The target was a DUF2846 domain-containing protein from Colwelliaceae, possibly represented here by a single domain.

Target sequence: MKNTLLRKCLTGLSLIGLVVATSANAGNKVDGDEQVNAKGECGVITLYNKPPATKDIHFASINSIDGVTTSMESGSFTLTPGKHIIRVIEHVRENSITRRRGEAKNYHIIEFQVEANKKYALGAKYNRKNRNKFKTGEYWTPVVWKTTDVECKL

Starting minibinder sequence: SEIEDAYRYLARRLTDDQVEDWFGVQIYRAYFRIYQLEEELDHAEDRIYRGIDRRENRRRARRLRRELREAKEHYDDVDYWFEEFLREVRRRNQ

No binding was measured: both the structures of the complexes and the verdicts on binding were computed, the latter from the predicted interfaces.

## Variant 1: Phe32→Tyr / Asp77→Glu

The first variant was built on the starting design, which served as the initial running best. Phe32, on the binder's helix 2, lay against target residues Met72 and Glu73. Asp77, on helix 3, formed a salt bridge with target Lys2 and touched Leu5. The mutations added a hydroxyl to the first side chain and lengthened the second while keeping its charge.

The predicted binding outcome for Phe32→Tyr / Asp77→Glu, with the running best as the point of comparison, was a wash, and the running best stayed as it was. Tyr32 kept both contacts and reached target His91 as well, whereas Glu77 held nothing steadily. The salt bridge between binder Asp42 and target Arg101 also disappeared. Tyr is still a large aromatic, which probably explains why position 32 accepted it.

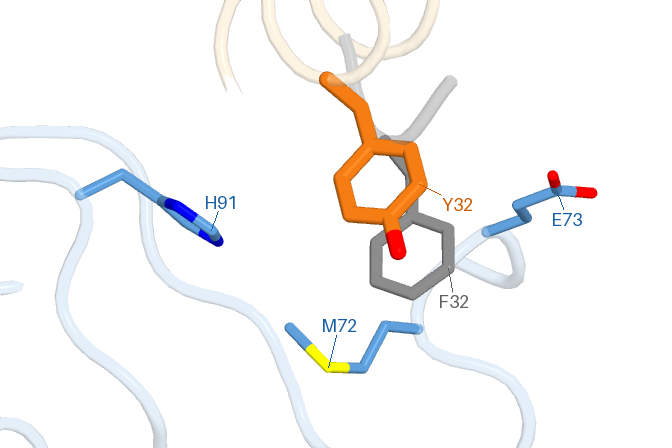
Close-up of Phe32→Tyr, with the old side chain in gray, the new one in orange and target residues Met72, Glu73 and His91 in blue. In every panel, a dashed line is a polar contact in that particular model; the text goes by what most predictions agree on, which may be fewer bonds.

## Variant 2: Glu2→Tyr / Ile3→Val

Both mutations fell near the start of helix 1. Glu2 had no lasting contact with the target, while Ile3 rested on target Leu6. The changes placed an aromatic at position 2 and a slightly smaller aliphatic at position 3.

The variant was predicted to bind the target about as well as the running best, which was retained. Tyr2 gained a hydrogen bond to target Arg7, and Val3 touched both Leu6 and Arg7. Elsewhere, binder Leu10 lost target Leu13 and binder Trp22 lost target Ile16. The new contacts may simply have offset the lost ones.

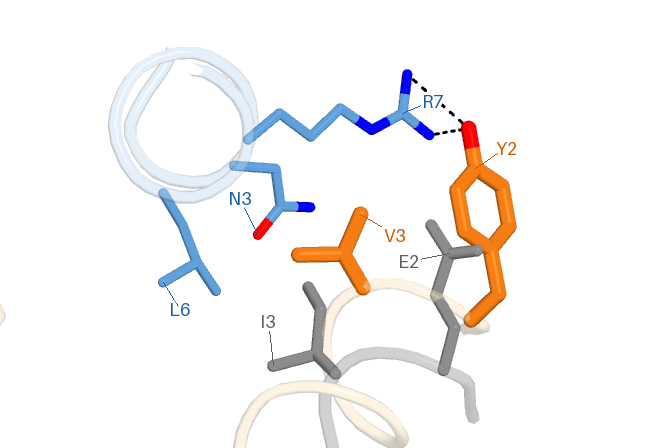
Close-up of Glu2→Tyr / Ile3→Val, with the old binder laid onto the new pose and target residues Asn3, Leu6 and Arg7 shown.

## Variant 3: Phe23→Trp / Gly24→Trp

These neighboring mutations lay on helix 2. Phe23 packed against target Cys9 and Leu13, and Gly24 came only marginally close to target Tyr48 and Asn49. Each was replaced by the bulkiest natural side chain.

Phe23→Trp / Gly24→Trp was predicted to weaken binding to the target, and the mutations were not carried forward. Trp24 did find contacts, with Tyr48, Asn49 and Lys50, but Trp23 lost both of its predecessor's. The binder shifted in its pose, and the salt bridge between its Glu20 and target Lys146 was lost. A likely reason is that so much added bulk could not be accommodated without displacing the helix, though the pair does not show which Trp mattered more.

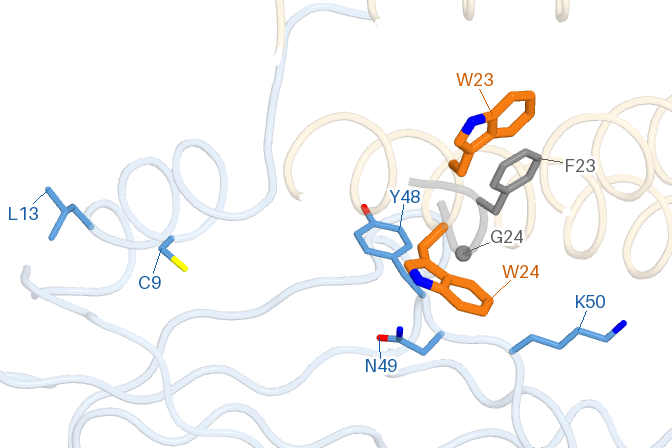
Close-up of Phe23→Trp / Gly24→Trp beside target residues Cys9, Leu13, Tyr48, Asn49 and Lys50.

## Variant 4: Ile27→Thr / Tyr28→Asn

Two more helix 2 residues were changed together. Ile27 packed on target Lys50 and Phe59. Tyr28 lay against target Leu47, Tyr48 and Phe59, and its side chain hydrogen-bonded to the backbone of Met72. Both replacements were smaller and more polar.

The complex formed by the target and the binder bearing Ile27→Thr / Tyr28→Asn was predicted to be much looser than with the running best, which remained in place. Thr27 kept only Phe59. Asn28 kept Tyr48 and made a hydrogen bond to the backbone of Glu73, but lost Leu47 and Phe59. The probable cause was the loss of nonpolar and aromatic surface, which one new hydrogen bond did not make up. The two mutations cannot be separated here.

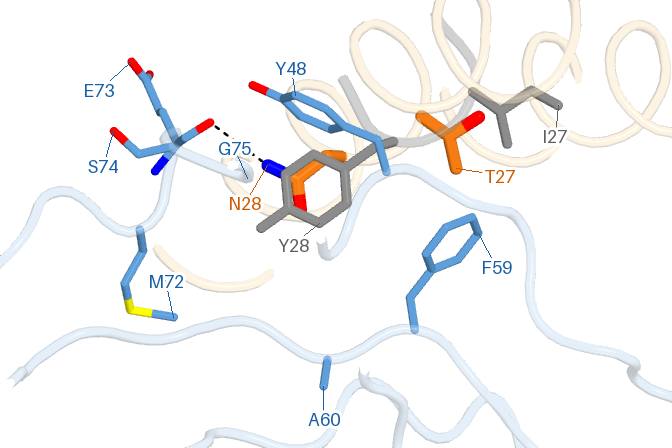
Close-up of Ile27→Thr / Tyr28→Asn with target residues Tyr48, Phe59, Ala60, Met72, Glu73, Ser74 and Gly75.

## Variant 5: Gln36→His

Gln36, on helix 2, hydrogen-bonded to target Glu73. His introduced a ring but could still form hydrogen bonds.

All told, the Gln36→His variant was predicted to bind the target no differently, so the running best did not change. His36 preserved the bond to Glu73. Nearby, binder Tyr31 exchanged its hydrogen bond with the backbone of target His91 for one with that residue's side chain. The unchanged outcome probably reflects the retained polar contact.

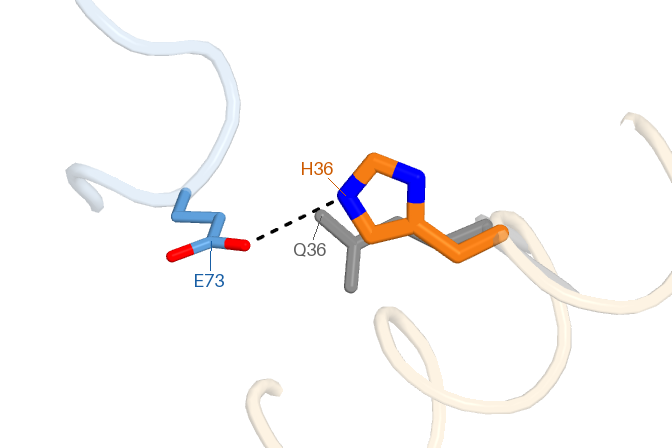
Close-up of Gln36→His facing target residue Glu73.

## Variant 6: Phe85→Ser

Phe85, on helix 3, packed against target Leu10 and Leu13. The mutation put a small, polar side chain where a large hydrophobic one had been.

The interaction between the target and the Phe85→Ser variant was predicted to be unaffected, and the running best was kept. Even so, Ser85 had no steady contact, the pose shifted, and binder residues Leu10 and Trp22 lost their contacts with Leu13. Trp22 lost Ile16 too. The contacts alone do not explain why so much could go at no predicted cost; this greasy patch may contribute little to binding.

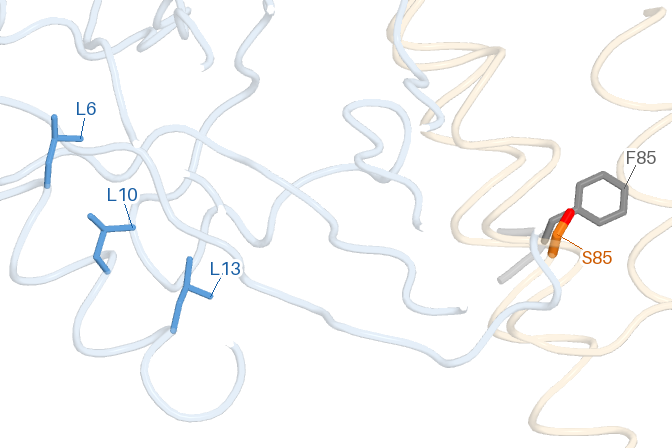
Close-up of Phe85→Ser near target residues Leu6, Leu10 and Leu13.

## Variant 7: Glu39→Trp

Glu39, on helix 2, made no lasting contact with the target. Trp replaced its negative charge with a large aromatic.

The predicted outcome for Glu39→Trp, measured against the running best, was a wash, and the mutation was not adopted. Trp39 found no steady partner either. The only recorded change was at binder Tyr31, whose hydrogen bond again moved from the backbone of target His91 to its side chain. A side chain with no contacts before or after would be expected to matter little.

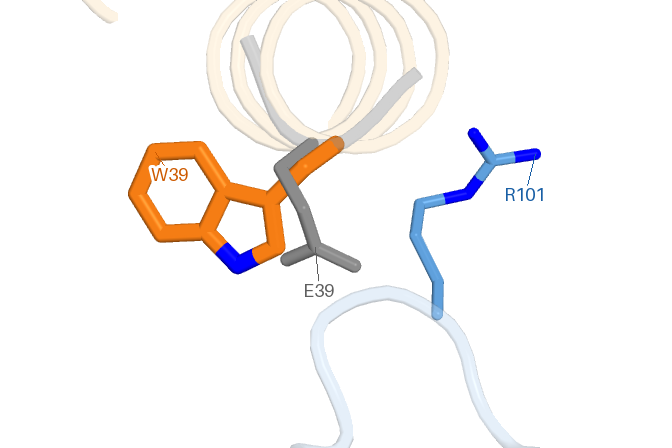
Close-up of Glu39→Trp and target residue Arg101.

## Variant 8: Tyr35→Ala

Tyr35, on helix 2, packed against target Met72 and His91. Ala removed the entire aromatic ring.

The Tyr35→Ala variant was predicted to bind the target less avidly than the running best, which stayed in place. Ala35 made no steady contact, and the salt bridge between binder Asp42 and target Arg101 was missing as well. As the only mutation, Tyr35→Ala accounts for the predicted loss, most likely because Ala is too small to cover Met72 and His91.

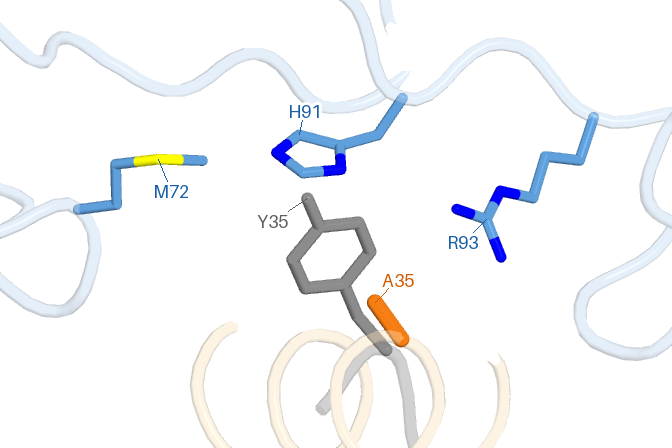
Close-up of Tyr35→Ala with target residues Met72, His91 and Arg93.

## Variant 9: Phe85→Ile

Position 85 was revisited, with Phe85 still packed on target Leu10 and Leu13. Ile kept the side chain hydrophobic but gave up its ring.

Phe85→Ile was predicted to leave binding to the target unchanged, and it was not carried forward. Ile85 had no steady contact. Binder Glu20 gained a hydrogen bond from its backbone to target Asn49, while binder Leu10 lost Leu13 and Asp42 lost its salt bridge with Arg101. Since polar Ser had given the same result, hydrophobicity at this position seems to count for little in the predictions.

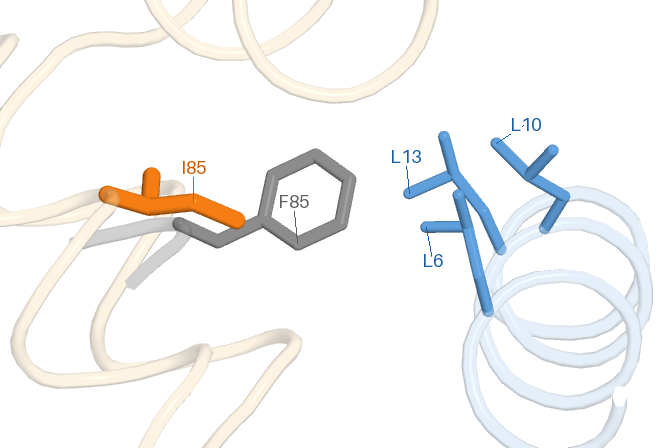
Close-up of Phe85→Ile near target residues Leu6, Leu10 and Leu13.

## Variant 10: Asp42→Ser

Asp42, on helix 2, packed against target Arg101 and formed a salt bridge with it. Ser was smaller and uncharged.

The complex formed by the target and the binder bearing Asp42→Ser was predicted to be no different from that with the running best, which was retained. Ser42 hydrogen-bonded to the backbone of target Gly102 instead. That new polar contact may have compensated for the lost ion pair.

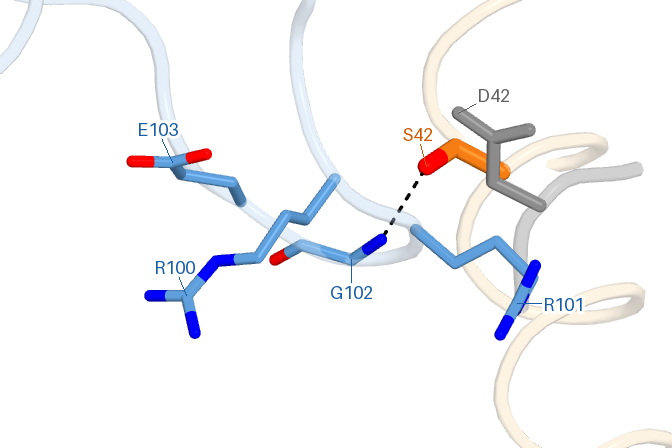
Close-up of Asp42→Ser with target residues Arg100, Arg101, Gly102 and Glu103.

## Variant 11: Tyr28→Trp / Tyr31→Phe

This variant changed two aromatic residues on helix 2. Tyr28 packed on target Leu47, Tyr48 and Phe59 and hydrogen-bonded to the backbone of Met72. Tyr31 packed on target Phe59, His91 and Arg93, with a hydrogen bond to the backbone of His91. One mutation enlarged the ring system; the other removed a hydroxyl.

All told, the Tyr28→Trp / Tyr31→Phe variant was predicted to bind the target more strongly, and it became the running best. Trp28 kept its predecessor's packing, added Glu73 and Gly75, and hydrogen-bonded to the backbone of Leu47. Phe31 kept Phe59 and His91 but lost Arg93 and the hydrogen bond. The larger aromatic surface at position 28 is a plausible source of the gain, although the pair does not isolate it.

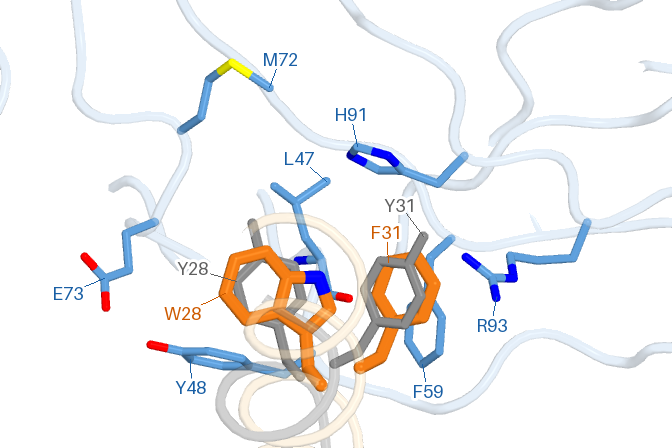
Close-up of Tyr28→Trp / Tyr31→Phe with target residues Leu47, Tyr48, Phe59, Met72, Glu73, His91 and Arg93.

## Variant 12: Trp28→Tyr / Arg29→Lys

Working from the new running best, this variant returned position 28 to Tyr and changed its neighbor. Trp28 packed on target Leu47, Tyr48, Phe59, Glu73 and Gly75 and hydrogen-bonded to the backbone of Leu47. Arg29 only grazed target Tyr48, and Lys preserved its positive charge.

The interaction between the target and the Trp28→Tyr / Arg29→Lys variant was predicted to be unaffected, so the running best kept Trp28 and Arg29. Tyr28 recovered its hydrogen bond to the backbone of Met72 but lost Glu73 and Gly75. Lys29 made no steady contact. Tyr and Trp both combine an aromatic surface with a polar group, which may explain the similar predictions. The result also leaves the source of the preceding gain less certain.

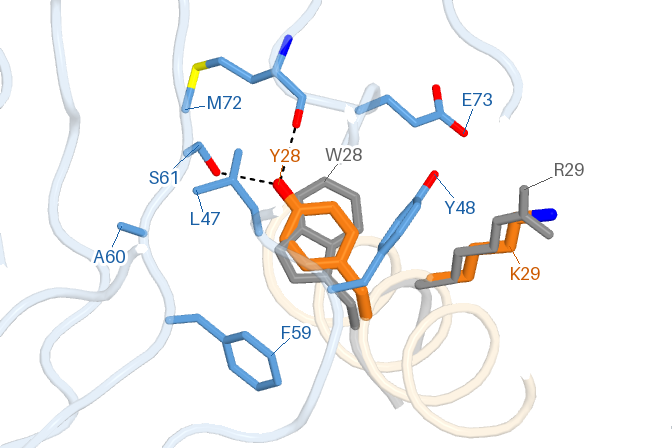
Close-up of Trp28→Tyr / Arg29→Lys with target residues Leu47, Tyr48, Phe59, Ala60, Ser61, Met72 and Glu73.

## Variant 13: Val25→Ala / Glu39→Arg

Val25 packed on target Tyr48, and Glu39 came just within reach of target Lys105; both sat on helix 2. The mutations trimmed the first side chain and reversed the charge of the second.

The predicted outcome for Val25→Ala / Glu39→Arg was a wash relative to the running best, which was left unaltered. Ala25 still touched Tyr48, while Arg39 had no steady contact. The pose shifted, costing the salt bridge between binder Asp17 and target Lys146 and both of binder Ile3's contacts. In return, the backbones of binder Gly24 and target Asn49 became hydrogen-bonded, and binder Gln36 bonded to Glu73. These gains and losses may have balanced.

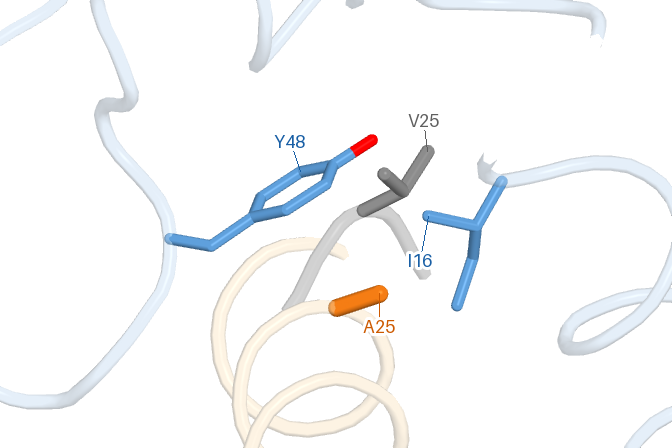
Close-up of Val25→Ala with target residues Ile16 and Tyr48.

## Variant 14: Tyr49→Phe / Asp79→Gly

Tyr49, on helix 2, packed on target Arg101. Asp79, on helix 3, formed a salt bridge with target Lys50. The mutations removed a hydroxyl and an acidic side chain, respectively.

The variant was predicted to bind the target about as well as the running best, and neither mutation was kept. Phe49 and Gly79 both lacked steady contacts. The pose shifted, with the Gly24–Asn49 backbone bond appearing and the Asp17–Lys146 salt bridge disappearing. Binder Glu83 also carries a negative charge near Lys50, which may have softened the loss of Asp79.

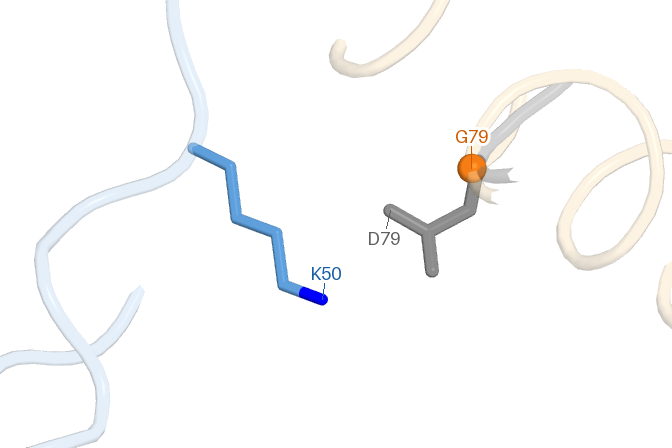
Close-up of Asp79→Gly beside target residue Lys50.

## Variant 15: Leu10→Glu / Phe31→Arg

Leu10, on helix 1, packed on target Leu10, the residue of the same name and number. Phe31, on helix 2, packed on target Phe59 and His91. Both hydrophobic residues were replaced by charged ones.

Leu10→Glu / Phe31→Arg was predicted to leave binding to the target unchanged, and the running best stood. Glu10 made no steady contact. Arg31 still lay against Phe59 and His91 and hydrogen-bonded to the backbones of His91 and Val92. The pose shifted and the Asp17–Lys146 salt bridge was lost. Arg's long side chain, able to pack as well as form hydrogen bonds, probably made it an acceptable substitute.

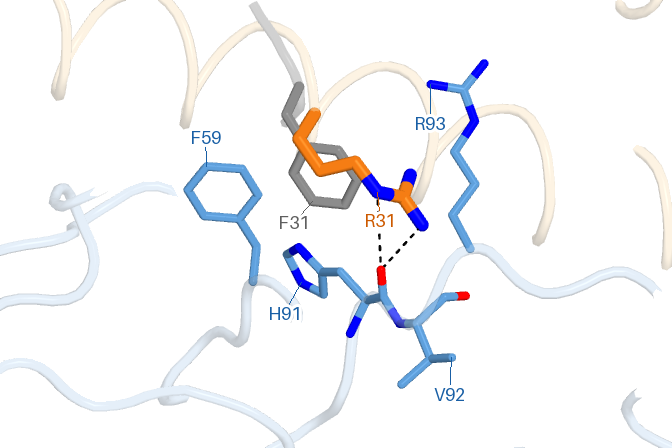
Close-up of Phe31→Arg with target residues Phe59, His91, Val92 and Arg93.

## Variant 16: Glu45→Thr

Glu45, on helix 2, met target Arg101 only fleetingly. Thr removed its charge and shortened the side chain.

The complex formed by the target and the binder bearing Glu45→Thr was predicted to be no different from that with the running best, which was retained. Thr45 made no steady contact. Binder Tyr35 lost Lys105 and Asp46 lost its packing on Arg101, while binder Gln36 gained a hydrogen bond to Glu73. The original contact was probably too weak for its loss to register.

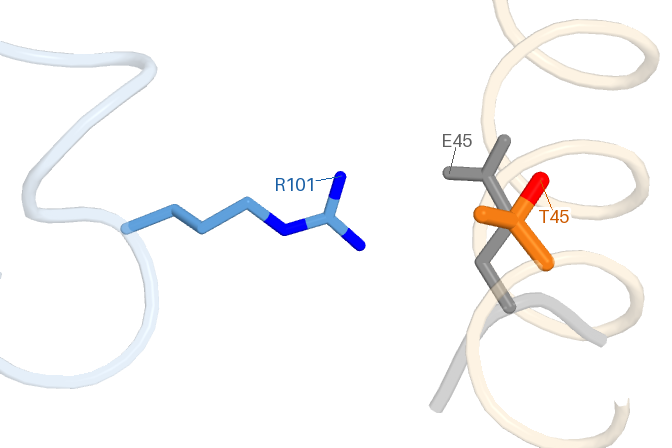
Close-up of Glu45→Thr near target residue Arg101.

## Variant 17: Asp17→Gln

Asp17, at the beginning of helix 2, formed a salt bridge with target Lys146. Gln was slightly longer and had no charge.

All told, the Asp17→Gln variant was predicted to bind the target more strongly, and it became the running best. Gln17 itself made no steady contact. The pose shifted, however, and binder Ile27 gained Asn49, Trp28 gained Ser74, and Gly24 formed a backbone hydrogen bond with Asn49. Contacts from Ile3 to Leu6 and Arg7 were lost. Releasing the ion pair may have let helix 2 settle into these contacts, but that remains an inference.

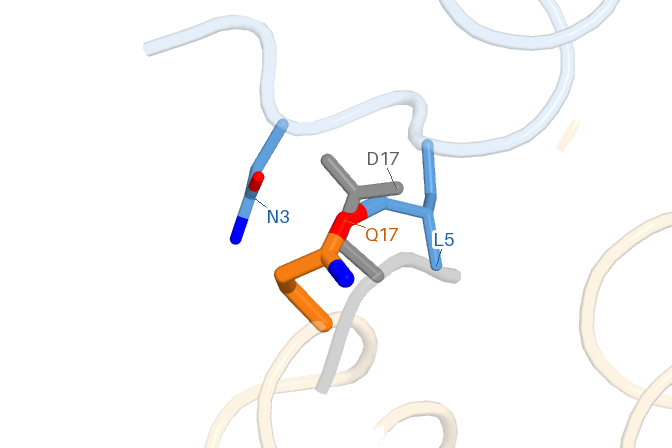
Close-up of Asp17→Gln, with the old binder laid onto the new pose and target residues Asn3 and Leu5 shown.

## Variant 18: Trp28→Phe / Asp79→Ser

Trp28 now packed on target Leu47, Tyr48, Phe59, Glu73, Ser74 and Gly75 and hydrogen-bonded to the backbone of Leu47. Asp79 formed its salt bridge with target Lys50. Phe offered a smaller, wholly nonpolar ring, and Ser removed the acid.

The interaction between the target and the Trp28→Phe / Asp79→Ser variant was predicted to suffer heavily, and the running best was unchanged. Phe28 kept Leu47, Tyr48, Phe59 and Gly75 but lost the hydrogen bond, Glu73 and Ser74. Ser79 scarcely met Lys50. The pose shifted, and binder Tyr35 lost Met72. Losing a polar group and a charge together probably hurt, but the shares of the two mutations are unknown.

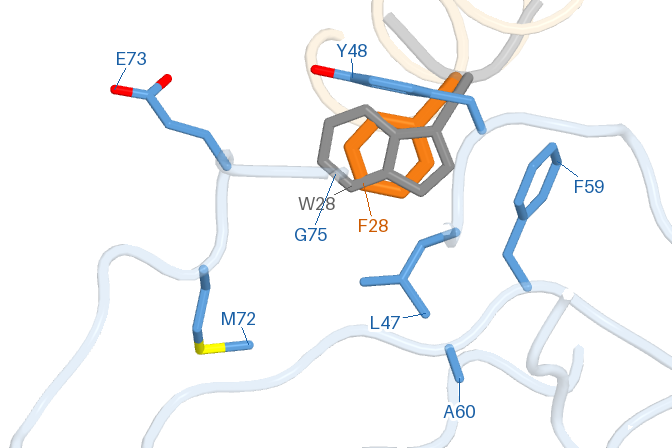
Close-up of Trp28→Phe with target residues Leu47, Tyr48, Phe59, Ala60, Met72, Glu73 and Gly75.

## Overall best design

The overall best design was the starting binder with Asp17→Gln / Tyr28→Trp / Tyr31→Phe. It was predicted to bind far more strongly than the starting design.

Final minibinder sequence: SEIEDAYRYLARRLTDQQVEDWFGVQIWRAFFRIYQLEEELDHAEDRIYRGIDRRENRRRARRLRRELREAKEHYDDVDYWFEEFLREVRRRNQ

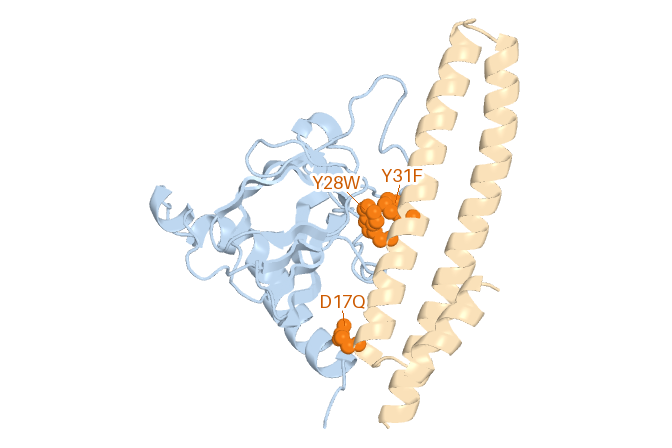
The whole final complex, with the target in pale blue, the binder in pale orange and the side chains that differ from the start as orange spheres.

## What the target favored in a binder

The predictions favored a binder whose helix 2 carried most of the interface. Position 35 gave the clearest requirement: Tyr covered Met72 and His91, and Ala alone weakened predicted binding. Position 28 appeared to need a large aromatic with a polar group. Trp and Tyr served similarly in one comparison, whereas Asn and Phe each appeared in a much weaker pair. Ile27 was best left hydrophobic, and Gly24 small, though the evidence for both also came from paired mutations.

Position 31 was more permissive, with Phe, Tyr and Arg all able to cover Phe59 and His91. At position 32, Phe or Tyr suited Met72 and Glu73. At position 17, neutral Gln was favored over Asp, even though it gave up a salt bridge.

Acidic side chains suited the target's basic residues: in the final model Glu20 paired with Lys146, Glu38 with Arg93, Asp46 with Arg101, and Asp79 and Glu83 with Lys50. Yet no single salt bridge should be assumed essential, since Asp42→Ser cost nothing in the predictions and the evidence on Asp79 was mixed. Position 85 tolerated both Ser and Ile. The changes to avoid were stripping the ring from position 35, shrinking positions 27 and 28 together, and crowding positions 23 and 24 with paired Trp residues.